# Changing a nanobody at its interface with a DUF4393 protein

The nanobody studied here covered a mixed surface on a DUF4393 domain-containing protein: a helix rich in nonpolar side chains, beside strands and loops bearing serine, asparagine and isoleucine. All structures were computed, and every outcome reflects a predicted interface score rather than a measured affinity.

Target sequence: MDPNQIEAWKNFLPQSTIEYLVNPSARTTGQALDGVATALCWPLLKLRIIQKAKLEQFTKEIREKNKQIPVENRDSSKVGLAVKAIEEARYQLNEDDIRKLYVNLIASTVDNRKNNVVSPRLATVVSQFGPSEAKFLKTIYQQSGQQLPYGQLRLDRGNSYGYTFPAKIAINDNSNIVNSFNSSLDILVSLGVVNDNQSKKLEKSDDKYSTIEKILRITINMAKELESKELNLVHSYINLTDFGHDLCKCIFE

Starting nanobody: QVQLVESGGGLVQAGGSLRLSCAASGSGFDILSMGWYRQAPGKQRELVAVIFIIGFPKYADSVEGRSTISSDNAKNTVYLQLSSLKPEDTAVYYCNAAAVYTGRDLKAQEYWGQGTQVTVSS

Folding the sequences together gives this model.
């Protein structure tokens, strides 16, 4: 724990919370962090930027999640990362999916079972998520091997002339269609969370690619666009980076 | 089974605007397209606008330039904004969806709403 960070926050934190932060042997780190959340969010609550009910929900979720950490695994040595995560979270408490990511992240920073995956950048990366990114990343994380096959149709007229339709369609392990992720994919790639393996086929996924192709061809036919043997499926897939895997362990577990 | 519920119809003055919405409900399906057809008395049902899962909207010539179709995929809802309304736009407007059922035959099946009356007065 960084004493200079605690000193800077003394004007905004309850004295009981400061006492828990400076006493690393305390077994109530989770209770201290809900007090930190209240103090850091108070100015935004006063300005009516945050609803009181959402702050109360956030502090309750922090307390309940941190109580799940076995006493022997509670670790206050990285509490500064928990404070940073709370700082980032306070502008996004209205988005339930995003708030829950931060609750999990905060718990991970004070749980020594997560020490090998917690890093200073996690809160900053999560702060750049909207609900679409959170949902899409969770979908990828839940797939076998944390890999998601997807496809696009391409009209290929030969001689390097061609057009790839921009729509990307994936099939998850439950055989559900995953769509409308182009922007979320670009964001997750730019943040270093996932790889977009364009035009690279994922092994042992022929059934999913066949389904993707059928869906795309049905859609093109309904639009009365091209229905042609010159249309080919571009086989692609998405996987987590090493950083993406570490992030997911902190925000989804 | 897909169920479609339209709203937003009614009486509008010529030159005015309206916004139709259609929500799809049910479970075990994936929507491939949603859109709007209309049927004036004594005429055949005709396409007004449709938007596909690939994000490609199509419009009938009669409403192009004064209509916008959009979707909220999280809510399985489609919206049609019509402006510069004319008496010729008077019709029953039907929501249409094409859907497939997950884990079943991948044939798209069409579903229709009950329709909502739009009347444009001169």

Numbering runs sequentially along each chain, not by an antibody scheme. Every change was made in the nanobody, and each mutant was compared with the parent sequence, meaning the best design up to that point.

## F52→V

F52, in CDR2, rested against T219, M222 and A223 on the target helix. Shortening it to valine was predicted to diminish binding. The mutant could not be placed reliably, but a small branched side chain probably covered less of the helix than the ring had.

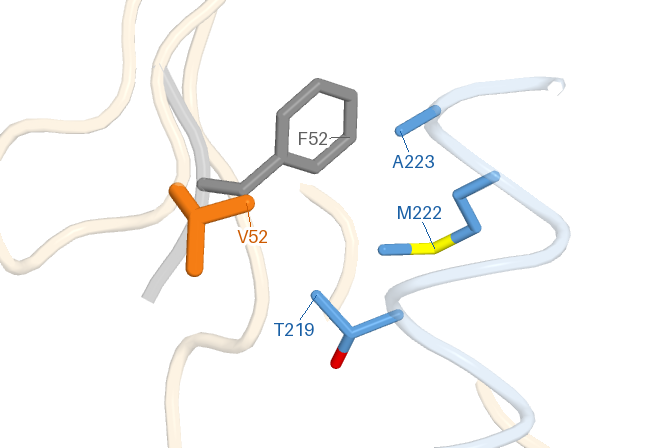
F52→V overlaid on the parent's pose, with the old side chain gray, the new one orange and target T219, M222 and A223 blue. Throughout, dashed lines are the polar contacts of just the one model drawn; the description keeps to bonds found in a majority of the models.

## I53→V

The neighboring I53 touched both I169 on a target strand and T219 on the helix. With valine here, the mutant underperformed in silico, and its position was uncertain. Valine is only one carbon shorter, so bridging strand and helix may have required isoleucine's full reach.

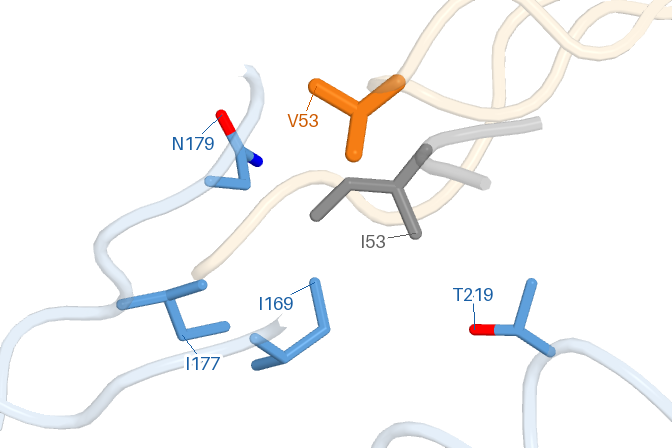
I53→V overlaid on the parent's pose, near target I169, I177, N179 and T219.

## F52→Y, A99→V and A108→G

This mutant added a hydroxyl to the F52 ring that lay on the target helix. In CDR3, it enlarged A99, which had no consistent partner, and trimmed A108, which grazed target I218 and M222. It was inferior by the score. No dependable binding geometry emerged, and no single change could be blamed.

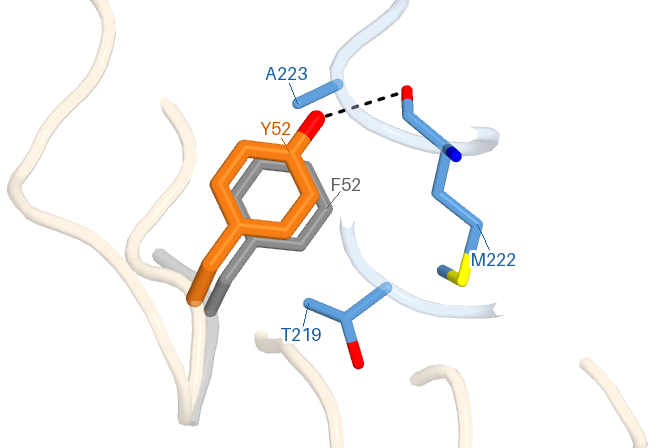
F52→Y beside target T219, M222 and A223.

## D30→N

D30, in CDR1, lay against I177 on a target strand. Replacing its carboxylate with an amide was predicted to boost binding, and D30→N entered the parent sequence.

N30 kept that contact, reached target N176 and formed a hydrogen bond with the I177 backbone. Asparagine is nearly the same size as aspartate, but it is neutral and can donate hydrogen bonds as well as accept them. That likely suited the exposed strand backbone.

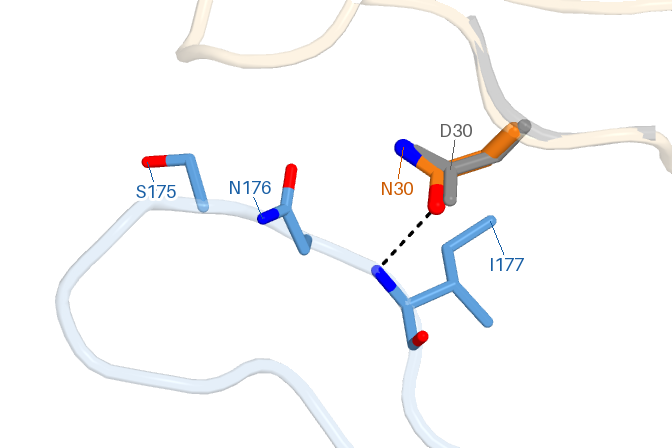
D30→N beside target S175, N176 and I177.

## I53→W

In the new parent, I53 leaned on target I169. Tryptophan made the modelled interaction much weaker and left no trustworthy pose. Its broad double ring may have crowded the space between strand and helix. Together with the valine result, this suggested a narrow size preference.

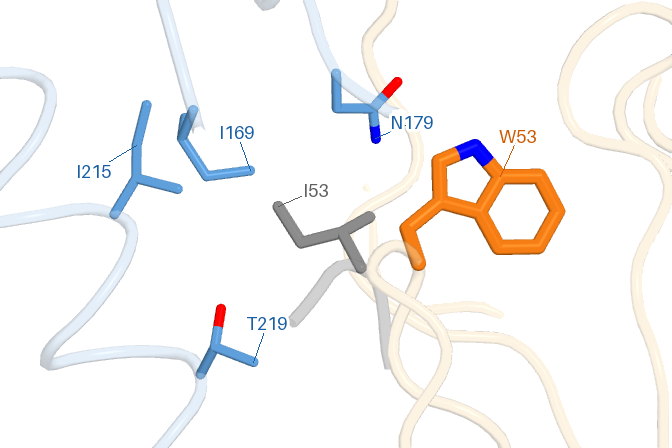
I53→W overlaid on the parent's pose, near target I169, N179, I215 and T219.

## F52→L, I53→V and F56→L

These changes shrank nonpolar CDR2 residues: F52 on the target helix, I53 against target I169, and F56 against F165 in a target loop. The mutant was predicted to bind worse.

L52 still met target T219 and M222 but lost A223, which L56 only brushed. V53 left I169 for target N179, forming a hydrogen bond through its own backbone, and N30 gained one to the target's S175 backbone. The added polar contacts apparently did not repay the lost nonpolar coverage.

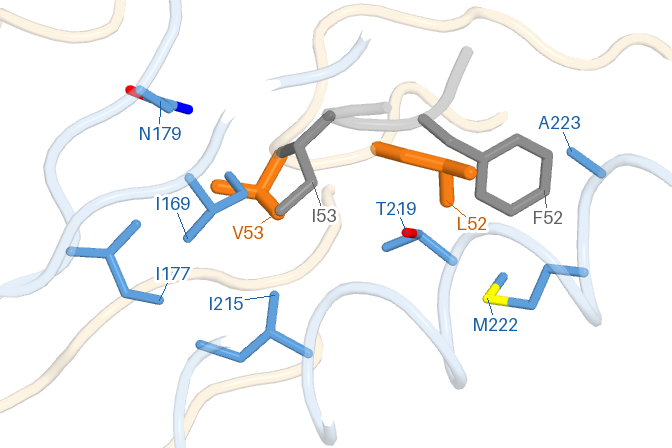
I53→V and F52→L near target I169, N179, T219, M222 and A223.

## N30→I, F52→Y and I53→T

Here the N30 amide, bonded to the target's I177 backbone, became nonpolar, while hydroxyls appeared at F52 on the helix and at I53 beside target I169. The mutant underperformed in silico and could not be positioned with confidence. Losing the amide or shortening I53 could each have contributed, but the effects were inseparable.

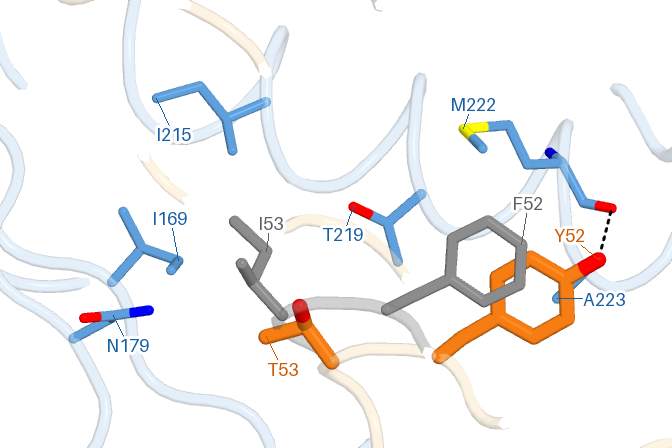
F52→Y and I53→T near target I169, T219, M222 and A223.

## I54→R, F56→V and K58→Y

I54 nestled against target A167, T219 and I220, F56 touched target F165, and K58 hydrogen-bonded to the target's A223 backbone. Changing them together was predicted to diminish binding sharply. The resulting geometry was unreliable. Placing a long, charged arginine in a largely nonpolar patch was one plausible cost, though the lost ring and lysine could also have mattered.

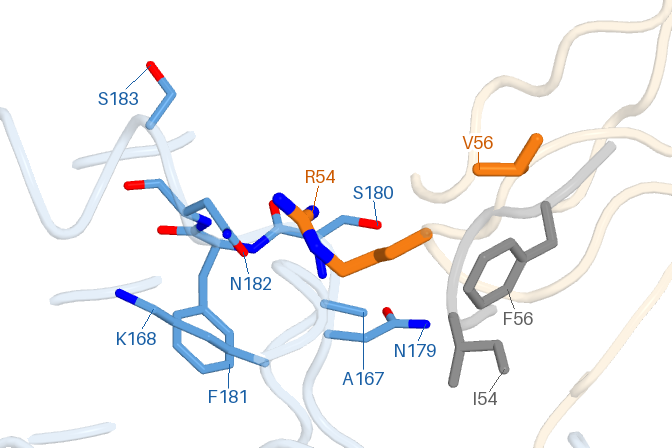
I54→R and F56→V overlaid on the parent's pose, with target A167, K168, N179 and S180 among the residues drawn.

## N30→R, I53→V and T102→V

N30 sat along target N176 and I177, I53 met target I169, and T102 in CDR3 skimmed target S175 and N176. This mutant was far inferior by the score, with no clear binding arrangement. Valine at 53 had already scored poorly alone, and arginine may have been too long to reproduce asparagine's backbone bond.

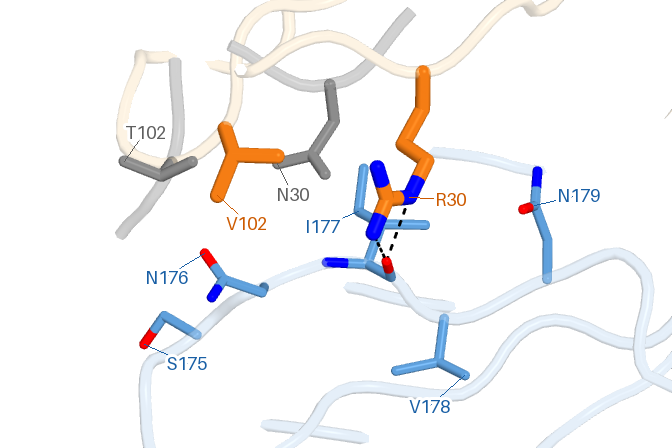
N30→R and T102→V beside the target stretch from S175 to N179.

## L32→S

L32, in CDR1, touched M222 on the target helix. With serine in its place, the modelled interaction became much weaker. Although no reliable pose was available to confirm it, the small polar residue probably left uncovered a nonpolar surface that leucine had fitted.

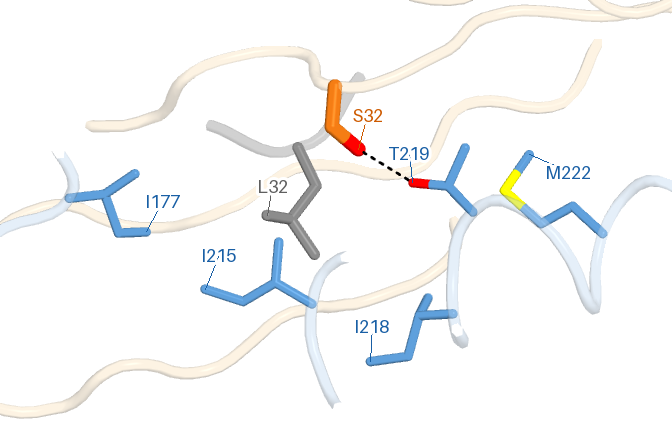
L32→S near target I215, I218, T219 and M222.

## F52→Y, V100→F and L106→W

Alongside a tyrosine at the helix-facing F52, this mutant put rings at two CDR3 positions: V100, which lacked a regular partner, and L106, which touched target K214. It was predicted to bind worse.

Y52 hydrogen-bonded to the target's M222 backbone but no longer touched T219. F100 reached target I215, and W106 spread over T211, K214 and I215. Meanwhile, the nanobody's K58 lost its hold on target A223. The larger rings may have shifted the fit, though the contacts did not clearly explain the decline.

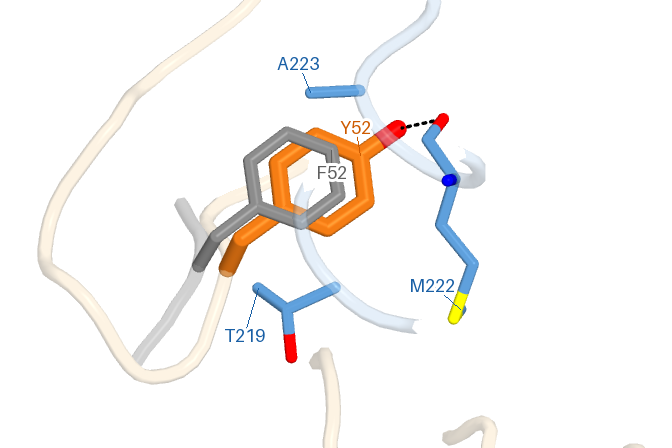
F52→Y with target T219, M222 and A223.

## F52→Y, F56→Y and A98→V

Hydroxyls were added to F52, on the target helix, and F56, against target F165. A98 in CDR3, which only grazed target M222, became valine. This mutant outperformed the parent in silico by a wide margin, and all three changes joined N30 in the parent sequence.

Y52 touched target M222 and A223 and hydrogen-bonded to the M222 backbone. Y56 lay against target A223 and K224, while V98 met M222 more fully. Elsewhere, N30 gained a hydrogen bond to the target's S175 backbone, L32 reached target T219, and the I53 backbone bonded to target N179.

The changes probably seated the nanobody more snugly around the end of the helix. None could take sole credit, and Y52 had made the same bond in the previous, lower-scoring mutant.

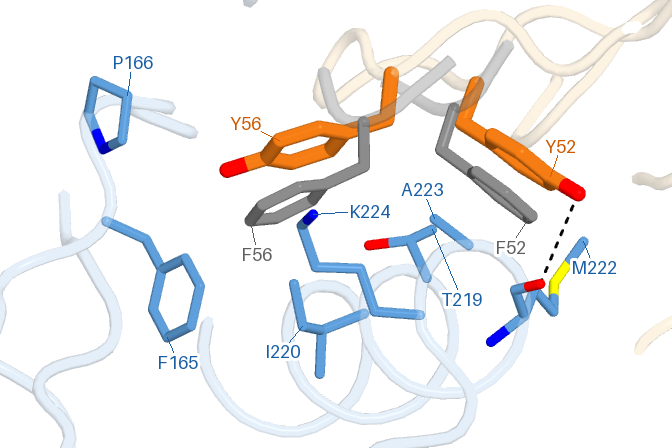
F52→Y and F56→Y near target F165, M222, A223 and K224.

## L32→Y

L32 now rested on target T219. Tyrosine here was predicted to bind far worse, and the model settled on no convincing placement. Its rigid, hydroxyl-tipped ring may have been too large. Since serine had also fared badly, the site seemed to favor a medium-sized nonpolar side chain.

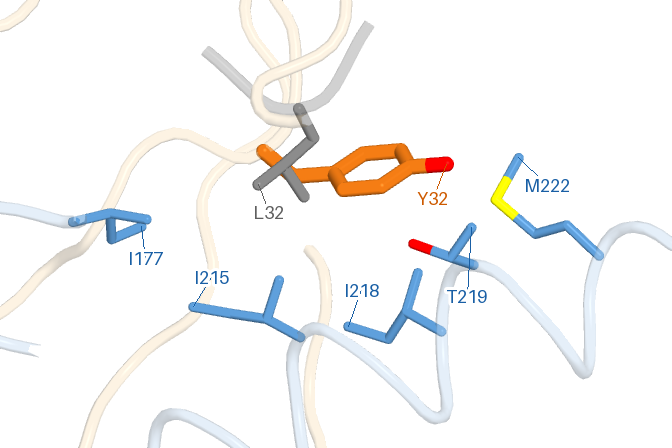
L32→Y near target I215, I218, T219 and M222.

## L32→Q, I54→Q and T102→Q

Glutamine replaced L32 against target T219, I54 among target A167, I169, T219 and I220, and T102 beside target S175. The modelled interaction became far weaker, and the mutant's orientation was unresolved. Polar amides probably suited the leucine and isoleucine sites poorly, although no individual effect was isolated.

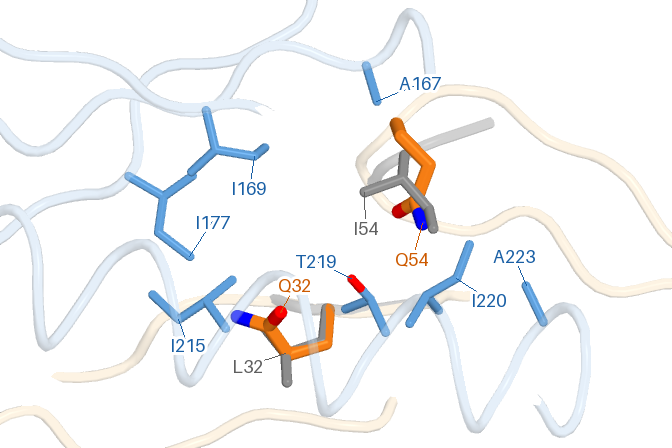
I54→Q and L32→Q overlaid on the parent's pose, near target A167, I169, T219 and I220.

## The resulting nanobody

The best design carried D30→N, F52→Y, F56→Y and A98→V. It was predicted to bind far better than the starting nanobody, and its modelled interface was of moderate confidence.

Final sequence: QVQLVESGGGLVQAGGSLRLSCAASGSGFNILSMGWYRQAPGKQRELVAVIYIIGYPKYADSVEGRSTISSDNAKNTVYLQLSSLKPEDTAVYYCNAVAVYTGRDLKAQEYWGQGTQVTVSS

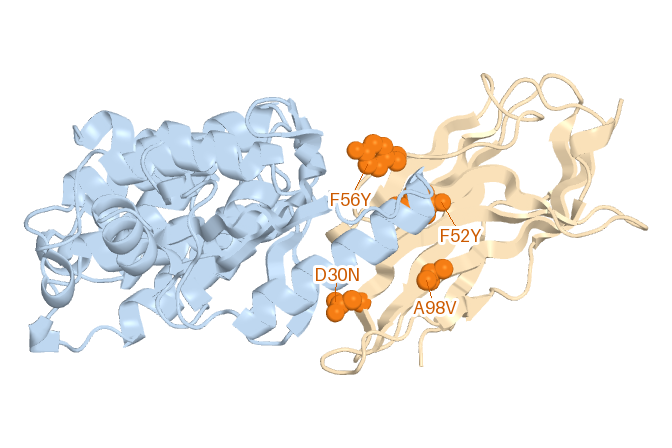
The final complex, with the target pale blue, the nanobody pale orange and the changed side chains as orange spheres.

## What this target wants from a binder

The predictions favored medium-sized aliphatic residues against the target helix and the adjoining strands: L32 on target T219, I53 across I169, I177 and T219, and I54 among A167, I169, T219 and I220. Both smaller and larger replacements scored worse at 32 and 53. The evidence for I54 came only from combined changes.

Around target M222 to K224, the favored combination was tyrosines at nanobody positions 52 and 56 with valine at 98. Along target S175 to I177, the predictions favored a neutral asparagine at 30 that could hydrogen-bond to the backbone. The nanobody's N73 bonded to target S180, T102 touched S175, and L106 met T211 and K214, though none of these was tested alone.

The results argued against shrinking the ring at 52, resizing 32 or 53, or making 32 polar. More tentatively, they disfavored polar or charged residues at 54, replacing the amide at 30, and adding bulky rings to CDR3.